Client: The target is an XRE family transcriptional regulator from Pseudomonadota: MANKLTIPAELPDENDLRAVLAYNMRLFRVNKGWSQEELARQCGLDRTYVSAIERKRWNIALSNIEKMANALGIPAYELLLPPQARLAMMSQNI

The starting nanobody is: EVQLVESGGGLVQAGGSLRLSCAASGFTVVISITGWYRQAPGKQRVVVASIFFVGDTKYSNSVKGRFTISRDNAKNTVYLQMNSLKPEDTAVYYCAKRTFTITRAGYSSETYWGQGTQVTVSS

Here is the predicted structure of the unmutated complex.
């Protein structure tokens, strides 16, 4: 919350889909150099809505996941993929 | 343009310490693994230590307990603190960064290397 362009220090509970989504949104927007405001602008969502998702406060419609993934240029399922699974895949491909 | 620049190598007596630095510039991708590799004369380049973008670290068995990889994200710099150095640690040390791009076409990666810095440990 304090630093808009850093990735989260802690990995989410992989069984908590809101936590997974919040982690991935921040990861991919920071990877593009985007603030929450910039992500919101790119996908046509309200900045306060994006902020609330990153704080794990909202159930989110699938259509909004699609909008964010499209803006980020990634498959929508990447927003729901536990980062632990992504790290394991990266380690295999070393 | 992306660049990795190593520094901090040199000559040191056995039992001594050195701190290597790897300054990165031009990288926009956060999803990455940064590592230190070394190559002794006539040998293959081997991994010494790695740090993942989430902060997890891994070490080869030959350096565990003696070497520490760390980073300073504000300076885009990764460090290798080398303590209790042995003549066997003599090598050219390379910083490498493997970046991952995630697109609709899938995952791809690119590995970037620094120029290398010589570490020589005398008995």

Consultant: Every structure and outcome here is a computed prediction, not a laboratory measurement.

Client: Numbering each chain sequentially, should I expect Ile102→Leu/Thr103→Tyr in the binder's CDR3 to boost binding?

Consultant: No, expect a steep decline. Ile102 rests against the target's Phe28 and Glu78, while Thr103 grazes its Gly73 and Pro75. The mutant cannot be placed reliably, and neither change can be blamed alone. The start remains the working design.

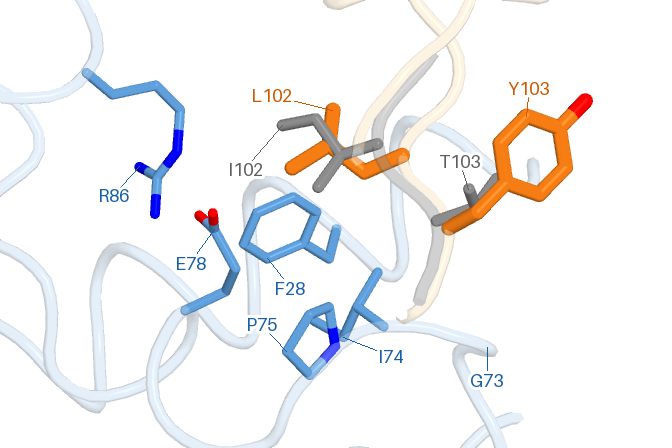
Ile102→Leu/Thr103→Tyr near target Phe28, Gly73, Pro75 and Glu78, with old side chains gray, new ones orange and target residues blue. Each close-up shows one of several predicted models, with close polar atoms joined by dashes; the text goes by what most predictions agree on, which may be fewer bonds.

Client: Judge Val29→Ser in CDR1: does predicted binding drop?

Consultant: No, it is predicted to climb. Val29 only brushes target Asn31, whereas serine hydrogen-bonds to it, so a small polar group seems to suit that amide. Binder Phe52 also gains contact with target Leu87. This becomes the working design.

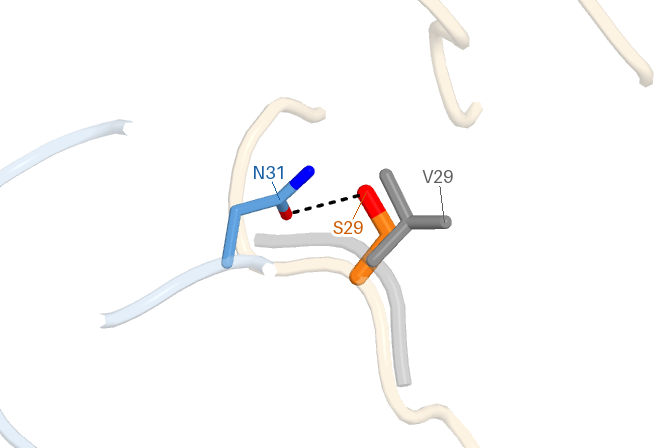
Val29→Ser beside target Asn31.

Client: Ile31→Ala in CDR1 would impair modelled recognition. True?

Consultant: True, the predicted impairment is severe. Ile31 nestles among the target's Leu27, Phe28, Asn31 and Met90. Alanine yields no dependable pose, probably because a methyl group cannot fill this largely hydrophobic patch.

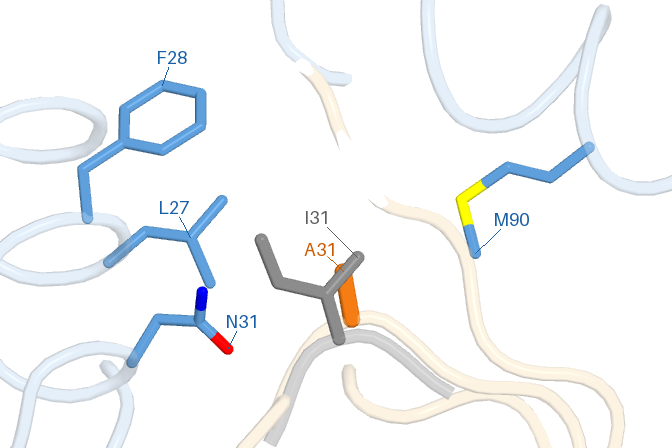
Ile31→Ala among target Leu27, Phe28, Asn31 and Met90.

Client: True or false: Ile31→Ser would be expected to outperform the working design.

Consultant: False, it is expected to fall far short. Again, no trustworthy pose replaces isoleucine's contacts. Serine is polar as well as small, but alanine's result suggests that lost bulk is damaging enough. Ile31 stays.

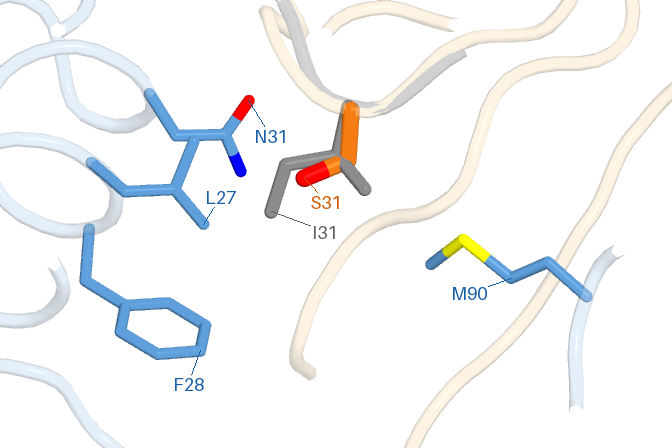
Ile31→Ser laid onto the earlier design's pose, with target Leu27, Phe28, Asn31 and Met90.

Client: Should I expect a boost from Ile33→Arg/Phe53→Leu, spanning CDR1 and CDR2?

Consultant: No, expect a large decline. Arginine keeps Ile33's contact with target Ile94 but trades Met90 for Ser91. Phe53 reaches the target's Ile7, Leu27, Leu87 and Met90; leucine retains only Ile7. Lost hydrophobic coverage is a plausible cause, though contacts shift elsewhere too.

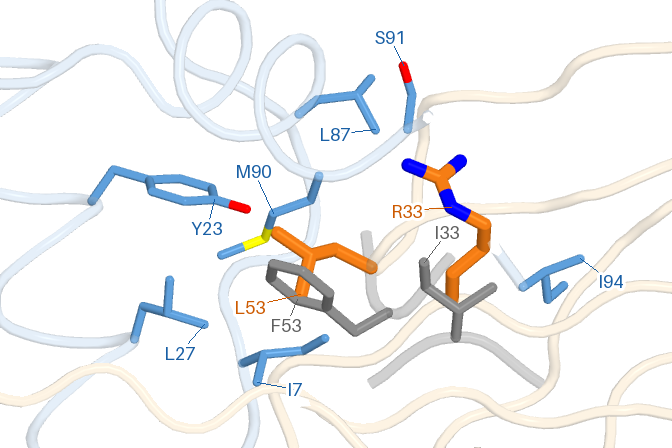
Ile33→Arg/Phe53→Leu with target Ile7, Leu27, Leu87, Met90, Ser91 and Ile94.

Client: Judge Arg98→Lys/Phe100→Tyr in CDR3: does computed binding drop?

Consultant: No, it holds steady in the prediction. Lysine preserves arginine's hydrogen bond to the backbone of target Asn93, and tyrosine, like phenylalanine, lies against target Met90. Binder Tyr107 adds a hydrogen bond to target Arg86 without evident benefit. These conservative changes are not kept.

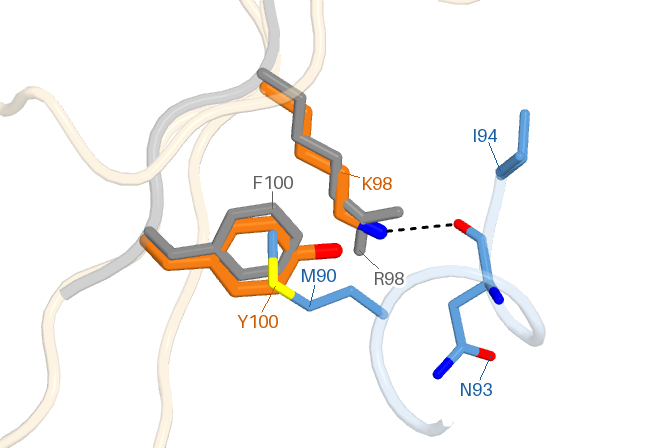
Arg98→Lys/Phe100→Tyr near target Met90 and Asn93.

Client: Ser32→Tyr/Phe53→Tyr, in CDR1 and CDR2, would impair modelled recognition. True?

Consultant: Not true; predicted recognition improves, making this the working design. Ser32 has no consistent partner, while Tyr32 skims target Met90. Tyr53 keeps the ring against target Leu27, Leu87 and Met90 but loses Ile7. These contacts don't explain the gain, and either change could be responsible.

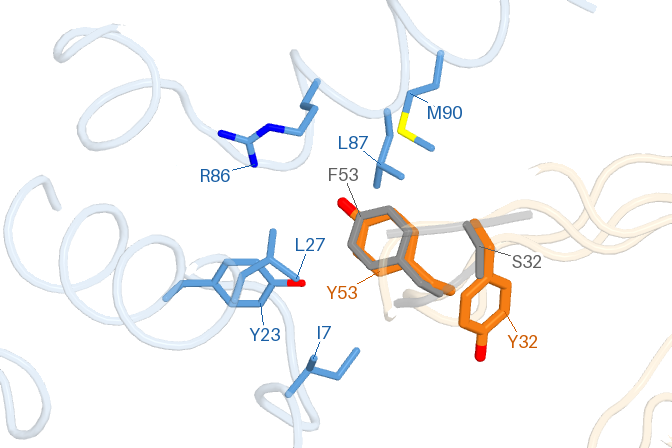
Ser32→Tyr/Phe53→Tyr with target Ile7, Leu27, Leu87 and Met90.

Client: True or false: the Ile33→Tyr mutant would beat the working design.

Consultant: False, it is predicted to do far worse. Ile33 sits against target Met90, and with tyrosine no convincing complex emerges. The ring may be too bulky for that space.

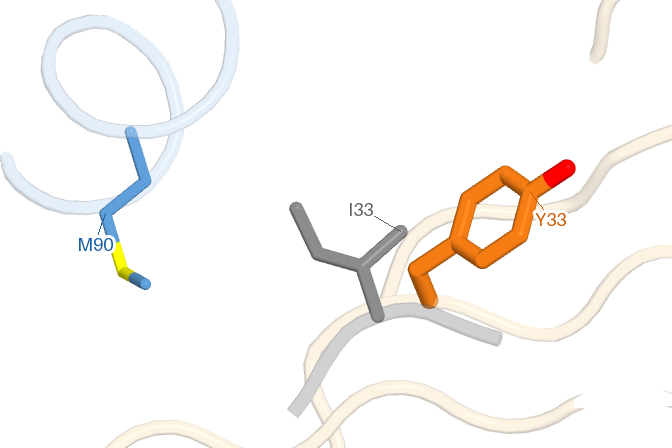
Ile33→Tyr beside target Met90.

Client: Should I expect Phe52→Asp in CDR2 to boost binding?

Consultant: No, expect a decline. Phe52 covers the target's Leu87, Met90 and Ser91, while aspartate reaches only Leu87. Binder Tyr53 also swaps target Met90 for Ile7. A short, charged side chain probably suits this greasy surface poorly.

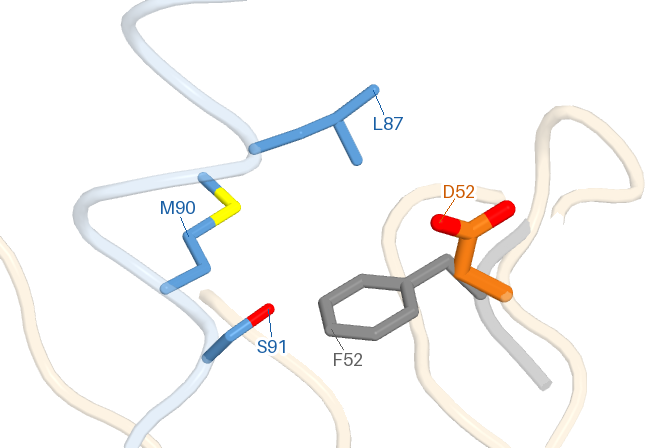
Phe52→Asp with target Leu87, Met90 and Ser91.

Client: Judge the Phe52→Glu/Tyr107→Arg mutant: does predicted binding drop?

Consultant: Yes, a drop is predicted. Glutamate touches target Leu87 and hydrogen-bonds to Ser91 but loses Met90. In CDR3, Tyr107 hydrogen-bonds to target Glu78 and leans on it, Arg86 and Met89. Arginine instead makes a salt bridge to Glu78 while bringing positive charge near Arg86. Repulsion and lost packing may outweigh the new polar bonds.

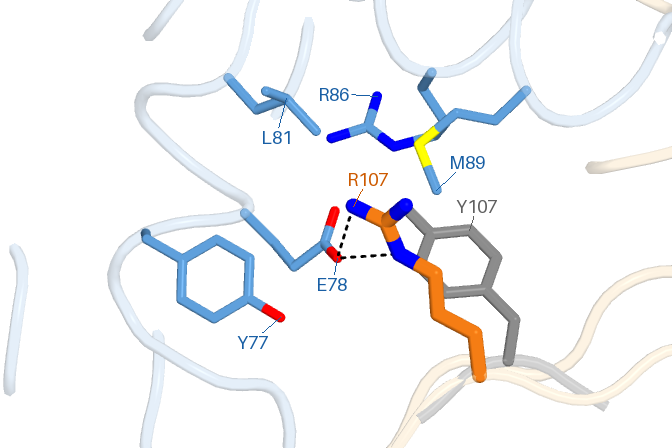
Tyr107→Arg near target Glu78, Arg86 and Met89.

Client: Phe100→Ala/Tyr107→Ala in CDR3 would impair computed recognition. True?

Consultant: True, expect impairment. Ala100 still meets target Met90, but Ala107 gives up tyrosine's hydrogen bond and packing, hardly reaching target Glu78. CDR1 loses contacts too, including Ser29's bond to target Asn31. Removing both rings seems to loosen the wider interface.

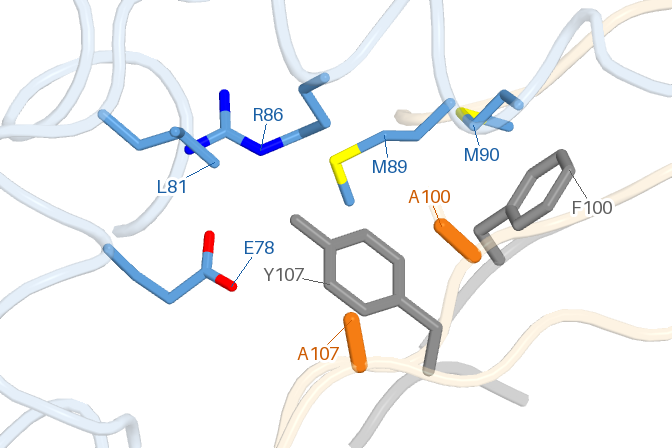
Phe100→Ala/Tyr107→Ala with target Glu78, Arg86, Met89 and Met90.

Client: True or false: Val30→Tyr in CDR1 would outperform the working design.

Consultant: False, it is predicted to underperform. Both residues contact the target's Ile7, Val30 and Asn31, and both hydrogen-bond to Asn31 through their backbone. The contacts leave this decline unexplained.

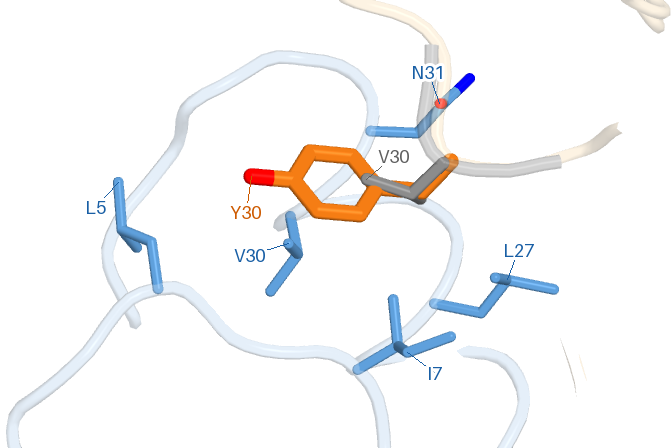
Binder Val30→Tyr against target Ile7, Val30 and Asn31.

Client: Should I expect Thr103→Trp in CDR3 to boost binding?

Consultant: No, expect it to weaken. Threonine lightly touches the target loop at Gly73, Ile74 and Pro75; tryptophan merely grazes Gly73 and Pro75. The large ring gains no packing and may be awkward to accommodate.

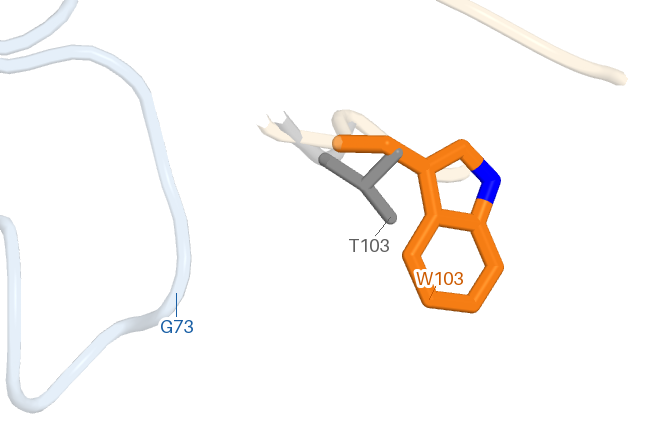
Thr103→Trp beside target Gly73.

Client: Judge Phe52→Tyr/Arg104→Thr, in CDR2 and CDR3: does modelled binding drop?

Consultant: No, expect it to stay about level. Tyr52 keeps target Leu87 but loses Met90 and Ser91. Thr104 gives up arginine's hydrogen bond to target Asn70, yet retains contact with Ile74 and a backbone-to-backbone bond with Gly73, which may explain why a shorter side chain is tolerated. The working design stands.

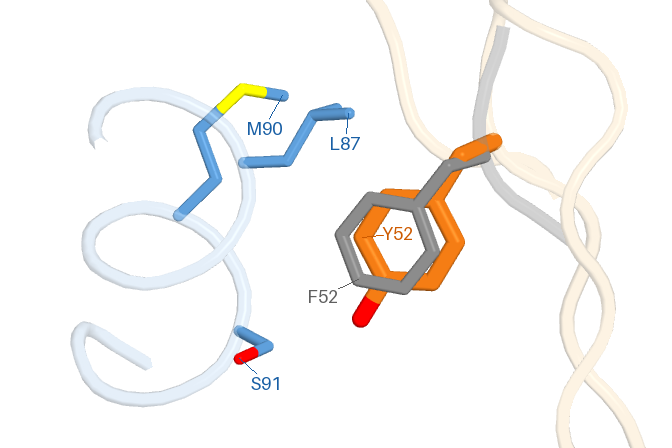
Phe52→Tyr with target Leu87, Met90 and Ser91.

Client: Arg104→Thr/Tyr107→Trp in CDR3 would impair predicted recognition. True?

Consultant: Not true; expect an improvement, and both changes carry forward. Thr104 keeps the backbone bond to target Gly73 and settles against it, leaving Asn70 and Ile74. Trp107 maintains the hydrogen bond to target Glu78 and the contacts with it and Arg86, while exchanging Met89 for Phe28 and Met90. Binder Ile102 gains target Pro75. The broader ring plausibly helps, but no mutant tests it alone.

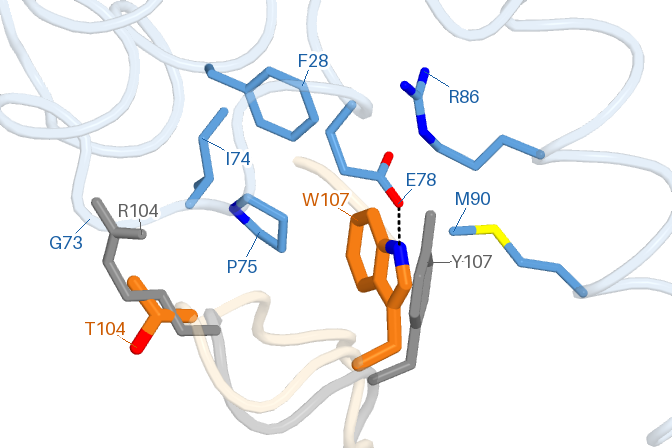
Arg104→Thr/Tyr107→Trp with target Phe28, Gly73, Glu78, Arg86 and Met90.

Client: True or false: Tyr53→Leu in CDR2 would outperform the working design.

Consultant: False, it is predicted to fall far behind. Tyrosine spans the target's Leu27, Leu87 and Met90, whereas leucine meets Ile7 and Leu27. Binder Val54 also leaves target Leu87 for Tyr23. An aromatic ring appears necessary to bridge these helices, consistent with the earlier mutant carrying Leu53.

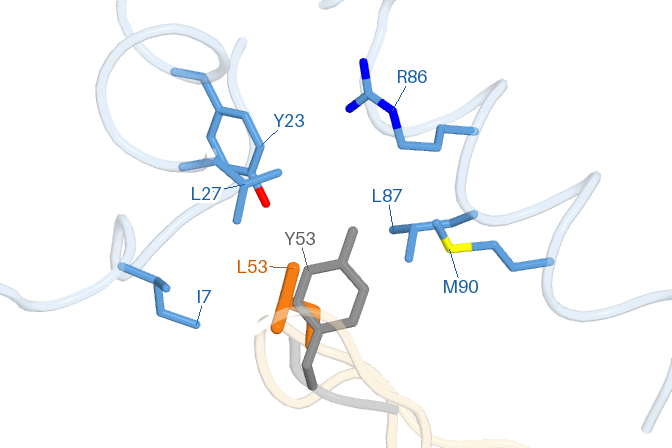
Tyr53→Leu with target Ile7, Tyr23, Leu27, Leu87 and Met90.

Client: Which design ranks best overall?

Consultant: The one carrying Val29→Ser/Ser32→Tyr/Phe53→Tyr/Arg104→Thr/Tyr107→Trp, which ranks far above the start and has a confidently predicted interface: EVQLVESGGGLVQAGGSLRLSCAASGFTSVIYITGWYRQAPGKQRVVVASIFYVGDTKYSNSVKGRFTISRDNAKNTVYLQMNSLKPEDTAVYYCAKRTFTITTAGWSSETYWGQGTQVTVSS

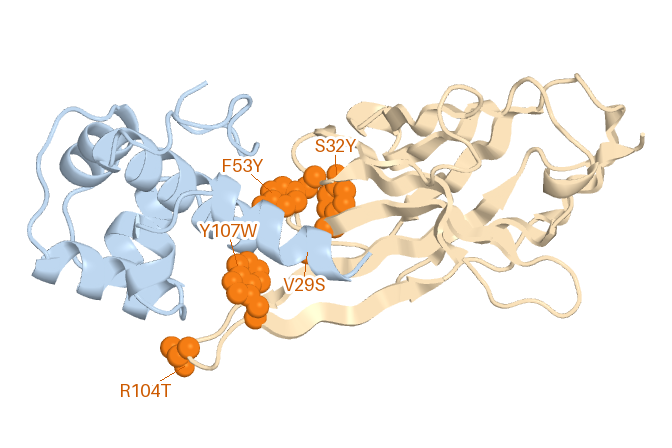
The whole final complex, with the target pale blue, the binder pale orange and side chains that differ from the start as orange spheres.

Client: What does this target want from a binder?

Consultant: The predictions favor hydrophobic coverage of the target's Leu27, Phe28, Leu87 and Met90. On the binder, that means isoleucine at 31 and 33 and aromatic rings at 52, 53 and 107, the last also donating a hydrogen bond to target Glu78. Around that core they favor Ser29 bonding to target Asn31, and the backbones of binder 30 and 104 bonding to target Asn31 and Gly73, respectively. Conservative changes at binder 98 and 100 appear tolerated.

They disfavor small residues at binder 31, leucine at 53, acidic residues at 52, and bulky rings at 30, 33 or 103. Arginine at 33 or 107 also looks unpromising, though that evidence comes only from paired changes.